# Substitutions in a minibinder against a UspA domain-containing protein

The target is a UspA domain-containing protein.

Target sequence: MIEQVLVAMDDSEMAERALEYALEVHPDAEITVLYVAGEPSPMMGRALEMALEDDIEAVAREEAESIFESAGELAAERGVDLDTDVDVGSPAKSIIERAENFDAVVLGSHGGDLRSRLLMGNVAERVTRAAPVPVTVVR

Starting minibinder: SYDGYDVLLIVKDKDGNVALQGIRFDDEYDTATVYPLSGNVPFDPDNIKRIEVEPDPDNPGREIITVYLN

All structures and binding outcomes here are computed predictions, not measurements.

## Strands 2 to 4 and nearby loops

The first candidate is Q21Y/Y29K/F43I. In the starting binder, Q21 hydrogen bonds to the backbone of target T128, Y29 rests on target Y21, E24 and V25, and F43 lies against target R129, with a backbone hydrogen bond to it. Relative to the start, the trio is predicted to strongly disfavor complex formation. No reliable pose emerges, and with three contact sites changed together, none can be singled out. The starting design remains the parent, the best design so far, on which each candidate is built.

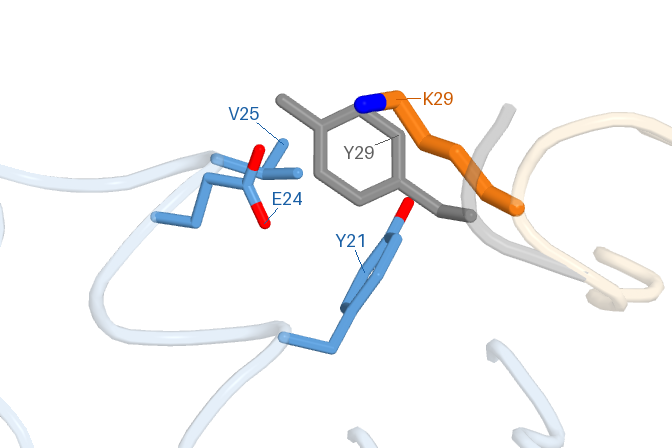
Y29K near target Y21, E24 and V25, with the old side chain in gray, the new one in orange and target residues in blue. Here and below, any dashes link polar atoms that lie close in one sampled model; a bond that most other predictions lack is treated as absent in the text.

P36Q replaces a strand 3 proline that nestles against target P132, V133 and P134. For predicted binding, the substitution is harmful, and P36 stays. The glutamine hydrogen bonds to the backbone of target T128 and A131, and binder P45 and I51 pick up contacts, but the proline's packing is gone. A compact nonpolar ring probably suits this proline-rich patch better than a flexible amide.

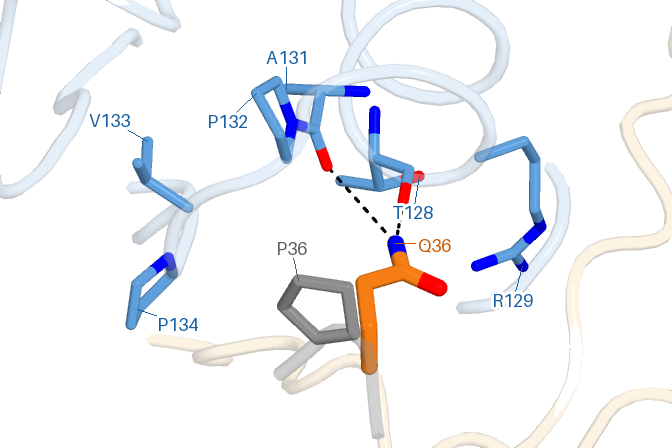
P36Q with target T128, R129, A131 and P132 to P134.

V53R/R62Q changes a strand 4 residue and a loop residue, neither in steady contact with the target. With both installed, the design is expected to be a superior binder, and it becomes the parent. R53 reaches the backbone of target S116 with a hydrogen bond, binder Y29 gains one to target E24, and Q62 makes no lasting contact. The arginine's reach is a plausible explanation, though the pair is not separated here.

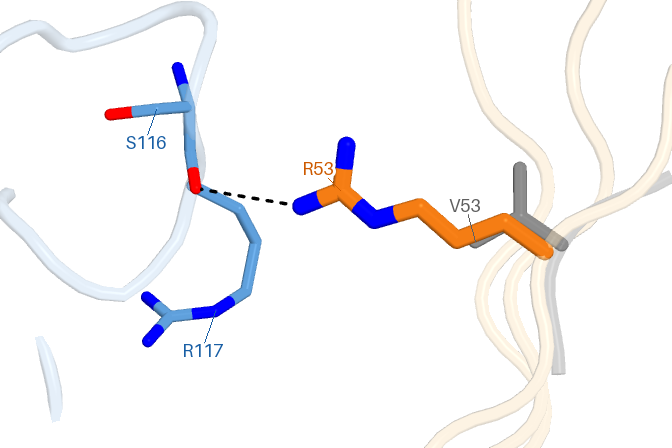
V53R beside target S116 and R117.

Q21Y/R53V alters the binder residues that hydrogen bond to the backbone of target T128 and S116, respectively. The model predicts a large loss in affinity relative to the parent, which is kept. The candidate has no dependable pose. Since the starting design docks with V53, suspicion falls on Q21Y, which the first candidate shares. A bulky ring may not fit where the glutamine meets the target backbone, but it is never tested alone.

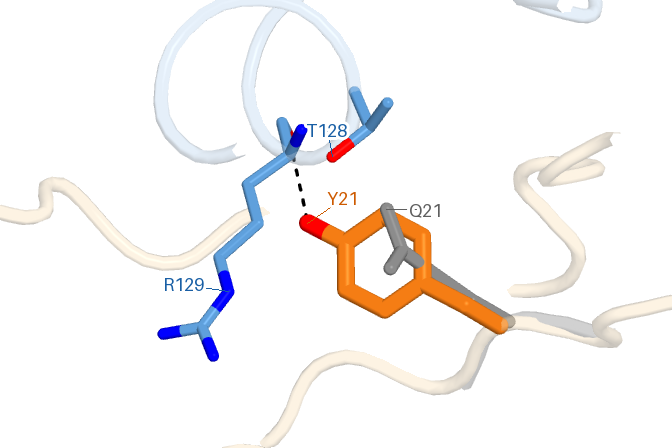
Q21Y beside target T128 and R129.

## Contacts with the target's helices

F25W enlarges a strand 2 ring that packs against target L114 and R115. In the prediction, it seems to leave complex formation essentially unaffected, so F25 stays. Tryptophan touches the same two residues, suggesting that the site accepts a larger aromatic without rewarding it.

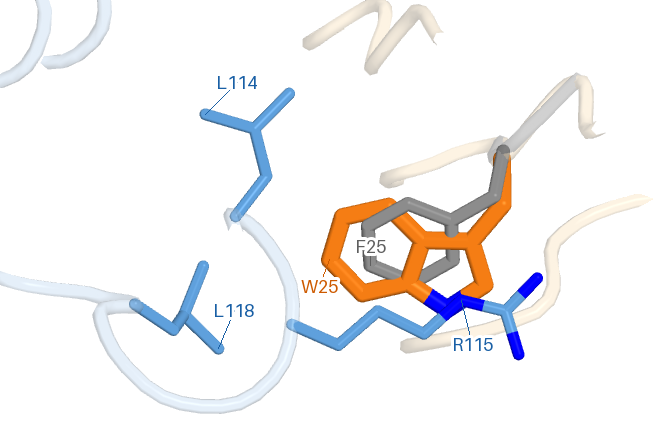
F25W with target L114, R115 and L118.

F43Y adds a hydroxyl to the binder loop ring that lies on target R129. The substitution is beneficial for modelled binding and is carried forward. Y43 keeps that contact and also packs against and hydrogen bonds to target E125, while binder L9 and Q21 come to touch R129. The hydroxyl likely supplies a polar partner for the glutamate at no cost to the ring's packing.

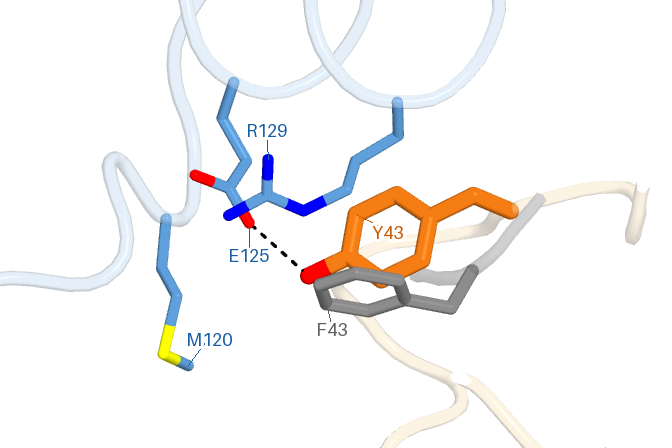
F43Y with target M120, E125 and R129.

F25G/V34F removes the ring on target L114 and R115 and enlarges a strand 3 valine, which touches target T128 and shares backbone hydrogen bonding with target V135. The result is predicted to be an inferior binder and is set aside. G25 has no steady contact. F34 keeps the valine's contacts and adds target R117 and V137, but the pose shifts and binder Q21 loses its bond to T128. Either the missing ring or the added bulk could be responsible.

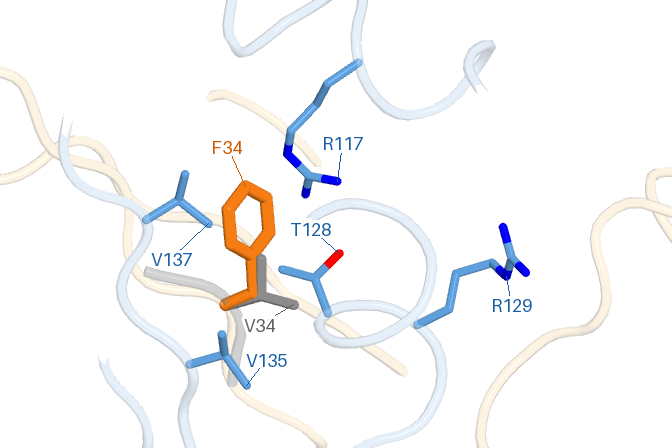
V34F among target R117, T128, R129, V135 and V137.

N40I/V41I places isoleucines at two binder loop positions that have no steady hold on the target. The computed result is a gain in affinity, making this the new parent. I40 settles on target A130 and P132, whereas I41 only grazes target R129. Binder P42 now touches A130, Y43 forms a backbone hydrogen bond to R129, and P45 meets target M120, although L9 and Q21 leave R129. The pair probably helps by seating the loop on a nonpolar patch.

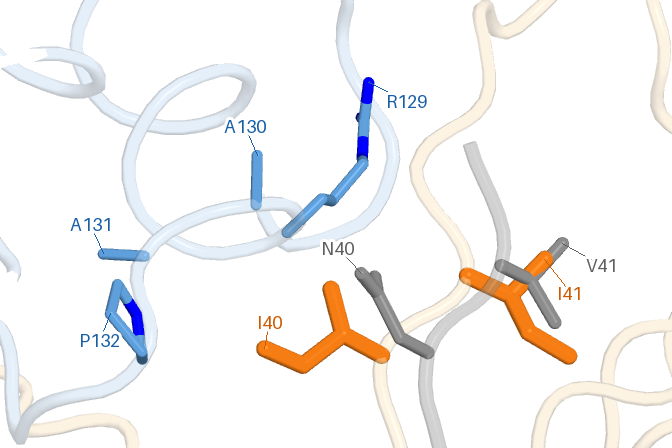
N40I/V41I beside target R129 to P132.

## The target's edge strand and the binder's periphery

D30Y changes a strand 3 aspartate that engages target R139 through a salt bridge, packing and backbone hydrogen bonding. Relative to the parent, it is predicted to disfavor complex formation, and D30 is retained. Only the backbone pairing survives with tyrosine. The likely cost is the loss of a negative charge that complements the arginine.

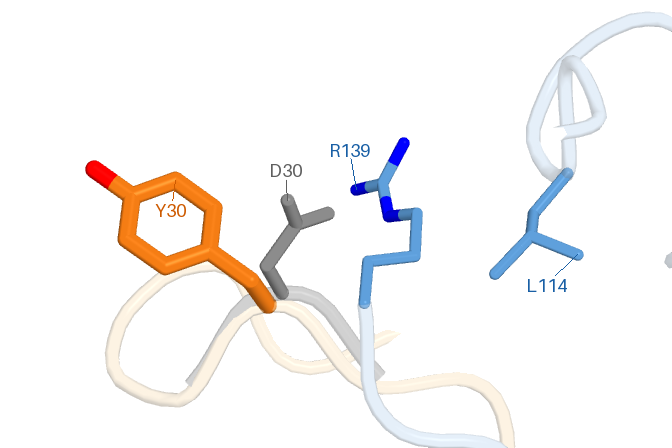
D30Y with target L114 and R139.

N47D adds a charge at a binder loop position with no steady target contact. For predicted binding it is inconsequential, and the parent stands. The aspartate finds no partner on the target either, which fits the outcome.

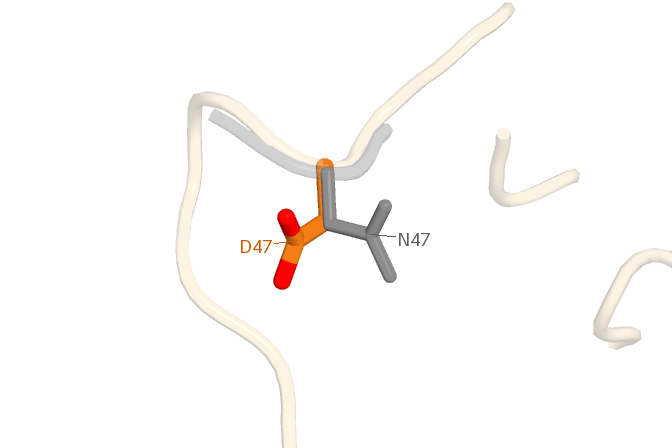
N47D, with no target residue close enough to draw.

T33Q lengthens a strand 3 threonine that both packs on and hydrogen bonds to target T136. With it installed, the design is expected to be a weaker binder, so T33 stays. Glutamine still touches T136 but sends its hydrogen bond to target Y21. Binder L9 and I65 gain target L118, while P45 loses target M120 and G121, and I51 loses target L119. The short threonine seems better matched to its neighbor across the paired strands.

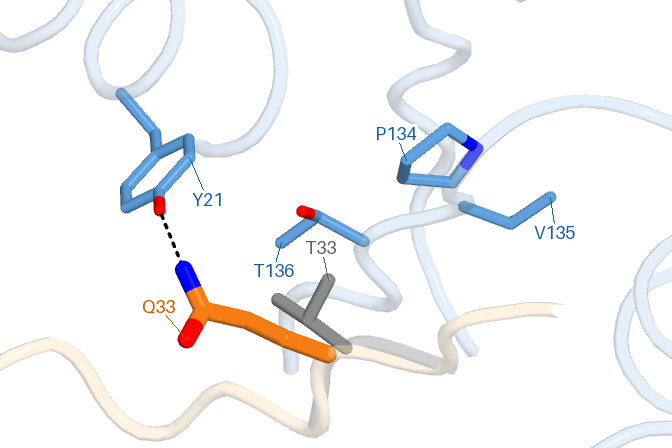
T33Q with target Y21 and P134 to T136.

N47D/E52D combines the loop aspartate with a shorter acid on strand 4, and neither original residue has a steady target contact. The model gives approximate parity in affinity with the parent, which is kept. Both aspartates likewise stay clear of the interface.

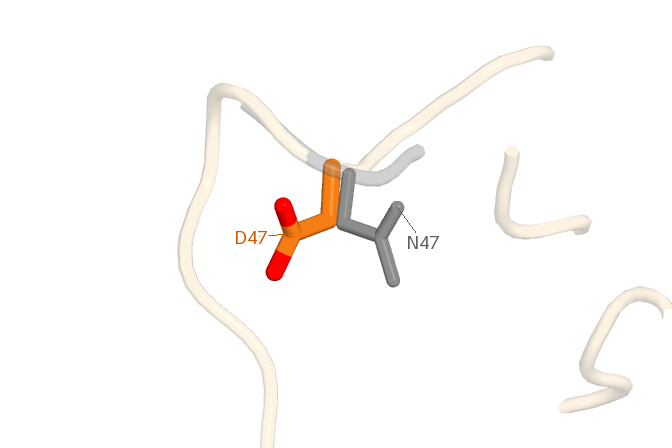
N47D from the N47D/E52D candidate, with no target residue near enough to show.

## The surface around target L118 and L119

F25Y/T31I alters the binder ring that now covers target L114, R115 and L118, and a strand 3 threonine set against target Y21, T136 and V138. The pair appears to strongly disfavor complex formation in the model and is dropped. I31 keeps the threonine's partners, but Y25 holds only R115. Binder I23 also loses L118, Y43 its backbone bond to target R129, and P45 its contact with target M120. A hydroxyl may be unwelcome among the leucines, though T31I could contribute too.

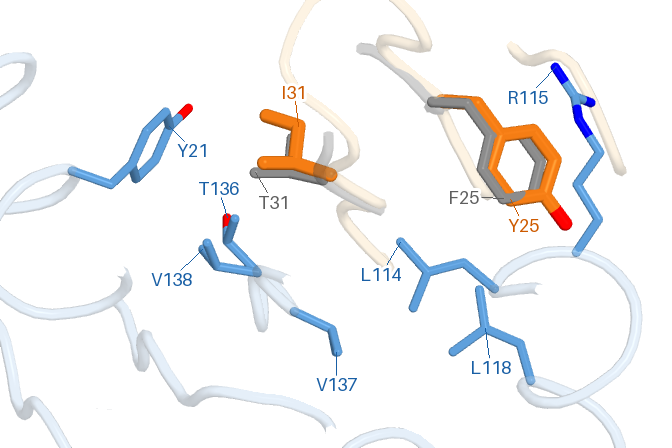
F25Y/T31I with target Y21, L114, R115, L118 and T136 to V138.

R53I replaces the strand 4 arginine, which in this parent only brushes target L119. The substitution is harmful to predicted binding, and R53 stays. Isoleucine makes no steady contact, and binder F25 and V67 lose target L118 and L119, respectively. The arginine's own faint contact hardly explains this, so it may help indirectly by positioning the surrounding surface.

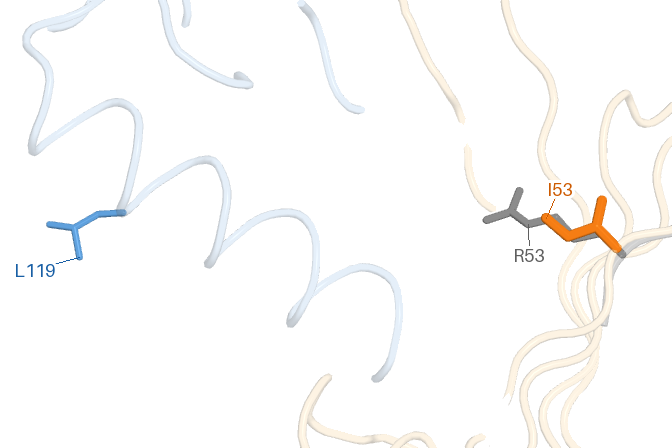
R53I near target L119.

T33S/P42W trims the binder threonine bonded to target T136 and enlarges the loop proline resting on target A130. This candidate is predicted to be a much poorer binder and is not kept. S33 and W42 preserve those contacts, yet binder F25 loses target L118, and P45 loses target M120 and G121. Tryptophan may reshape the loop, or serine may support the strand less well, and the pair cannot distinguish the two.

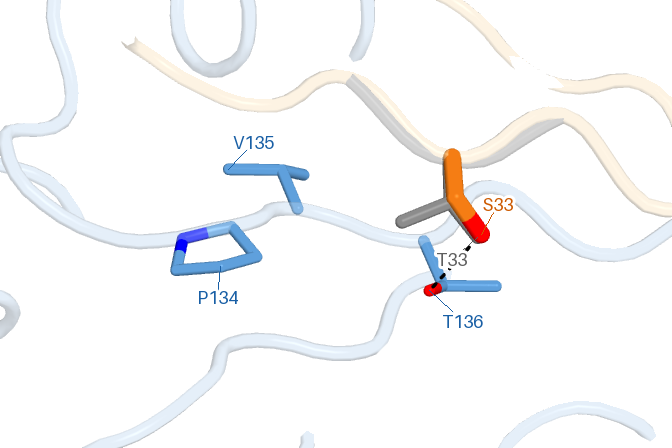
T33S with target P134, V135 and T136.

## The binder's sheet and adjoining loops

Y5F/L20V/N47D changes two loop residues and one on strand 2, all without steady target contacts. The design is expected to gain affinity over the parent and takes its place. None of the new side chains holds the target either, so contacts do not explain the gain. N47D alone made little difference, which hints at a role for the other two or for the combination.

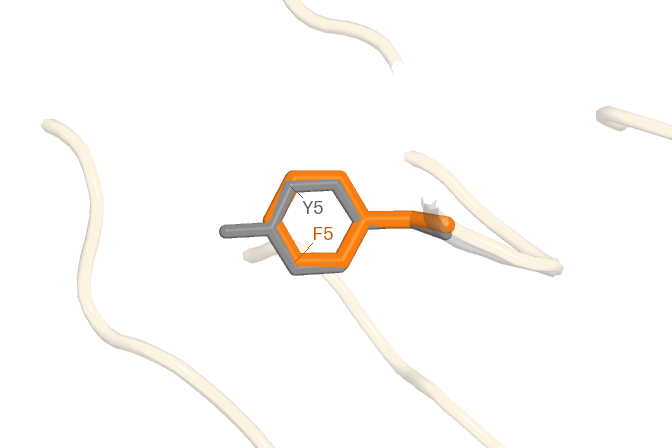
Y5F, with no target residue within drawing range.

L9Q/F25L changes a strand 1 leucine that leans on target L119 and the ring spanning target L114, R115 and L118. The pair is predicted to strongly disfavor complex formation, leaving the parent in place. Q9 merely skims L118, and L25 skims target R139. The pose shifts: binder D56 and D58 form salt bridges with target R129, but A32, P36 and I40 lose target L114, P134 and A130, respectively. The new charge pairs apparently cannot replace the nonpolar packing.

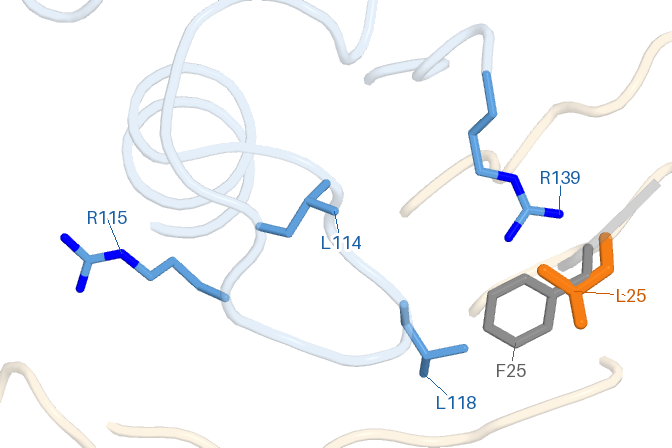
F25L with target L114, R115, L118 and R139.

Y35R/P36A changes adjacent strand 3 residues, the tyrosine lying on target P134 and the proline on target P132 to P134. For modelled binding, the pair is very harmful and is discarded. No trustworthy pose is found. Removing both rings plausibly leaves this nonpolar patch poorly covered, in line with P36Q.

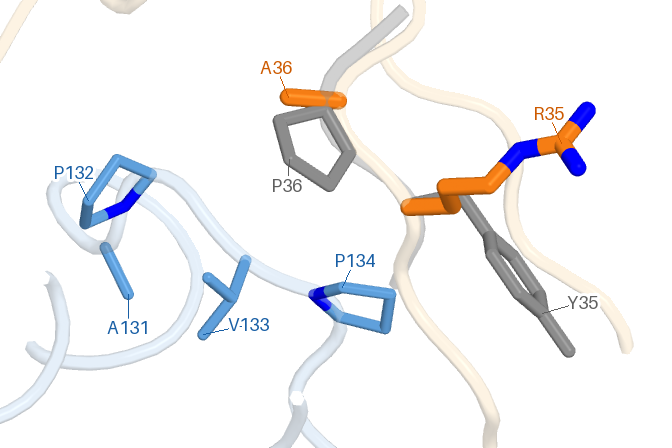
Y35R/P36A laid onto the parent's pose, beside target A131 to P134.

## What this target wants from a binder

The best design carries Y5F/L20V/N40I/V41I/F43Y/N47D/V53R/R62Q. It has a confidently modelled interface and is predicted to bind far better than the start.

Final sequence: SYDGFDVLLIVKDKDGNVAVQGIRFDDEYDTATVYPLSGIIPYDPDDIKRIEREPDPDNPGQEIITVYLN

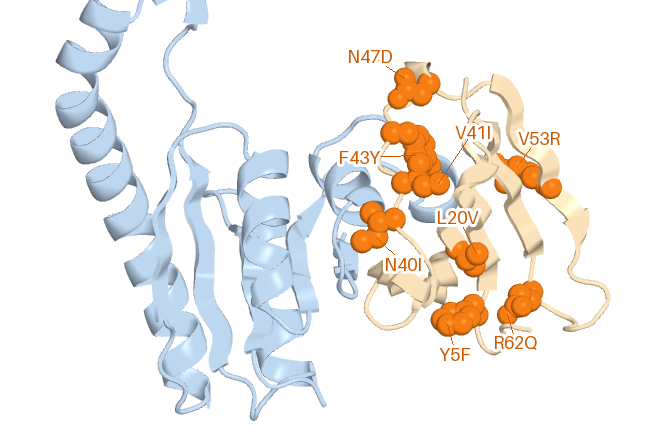
The whole final complex, with the target in pale blue, the binder in pale orange and side chains that differ from the start as orange spheres.

The predictions favor a binder strand that pairs with the target's edge strand, joining the backbones of binder D30, A32 and V34 to target R139, V137 and V135. Along it, they favor an acid at 30 for R139, threonine at 33 for T136, and proline at 36 on target P132 to P134, with Y35 alongside. Binder Q21, Y29 and T31 complete this region, though they are only changed in combinations.

Over target L114, R115, L118 and L119, the model prefers nonpolar cover from binder L9, I23, I51, V67 and a phenylalanine or tryptophan at 25. Arginine at 53 fares better than isoleucine despite little direct contact. In the binder loop, the predictions favor tyrosine at 43 against target R129 and the isoleucine pair at 40 and 41, with I40 and P42 on target A130. Binder D44 adds a salt bridge to target R126.

The predictions argue against trading the acid at 30 for tyrosine or placing glutamine at 33 or 36. Less certainly, they discourage tyrosine at 21 and glycine, leucine or tyrosine at 25. Here, new hydrogen bonds and salt bridges tend not to pay when they come at the expense of existing packing.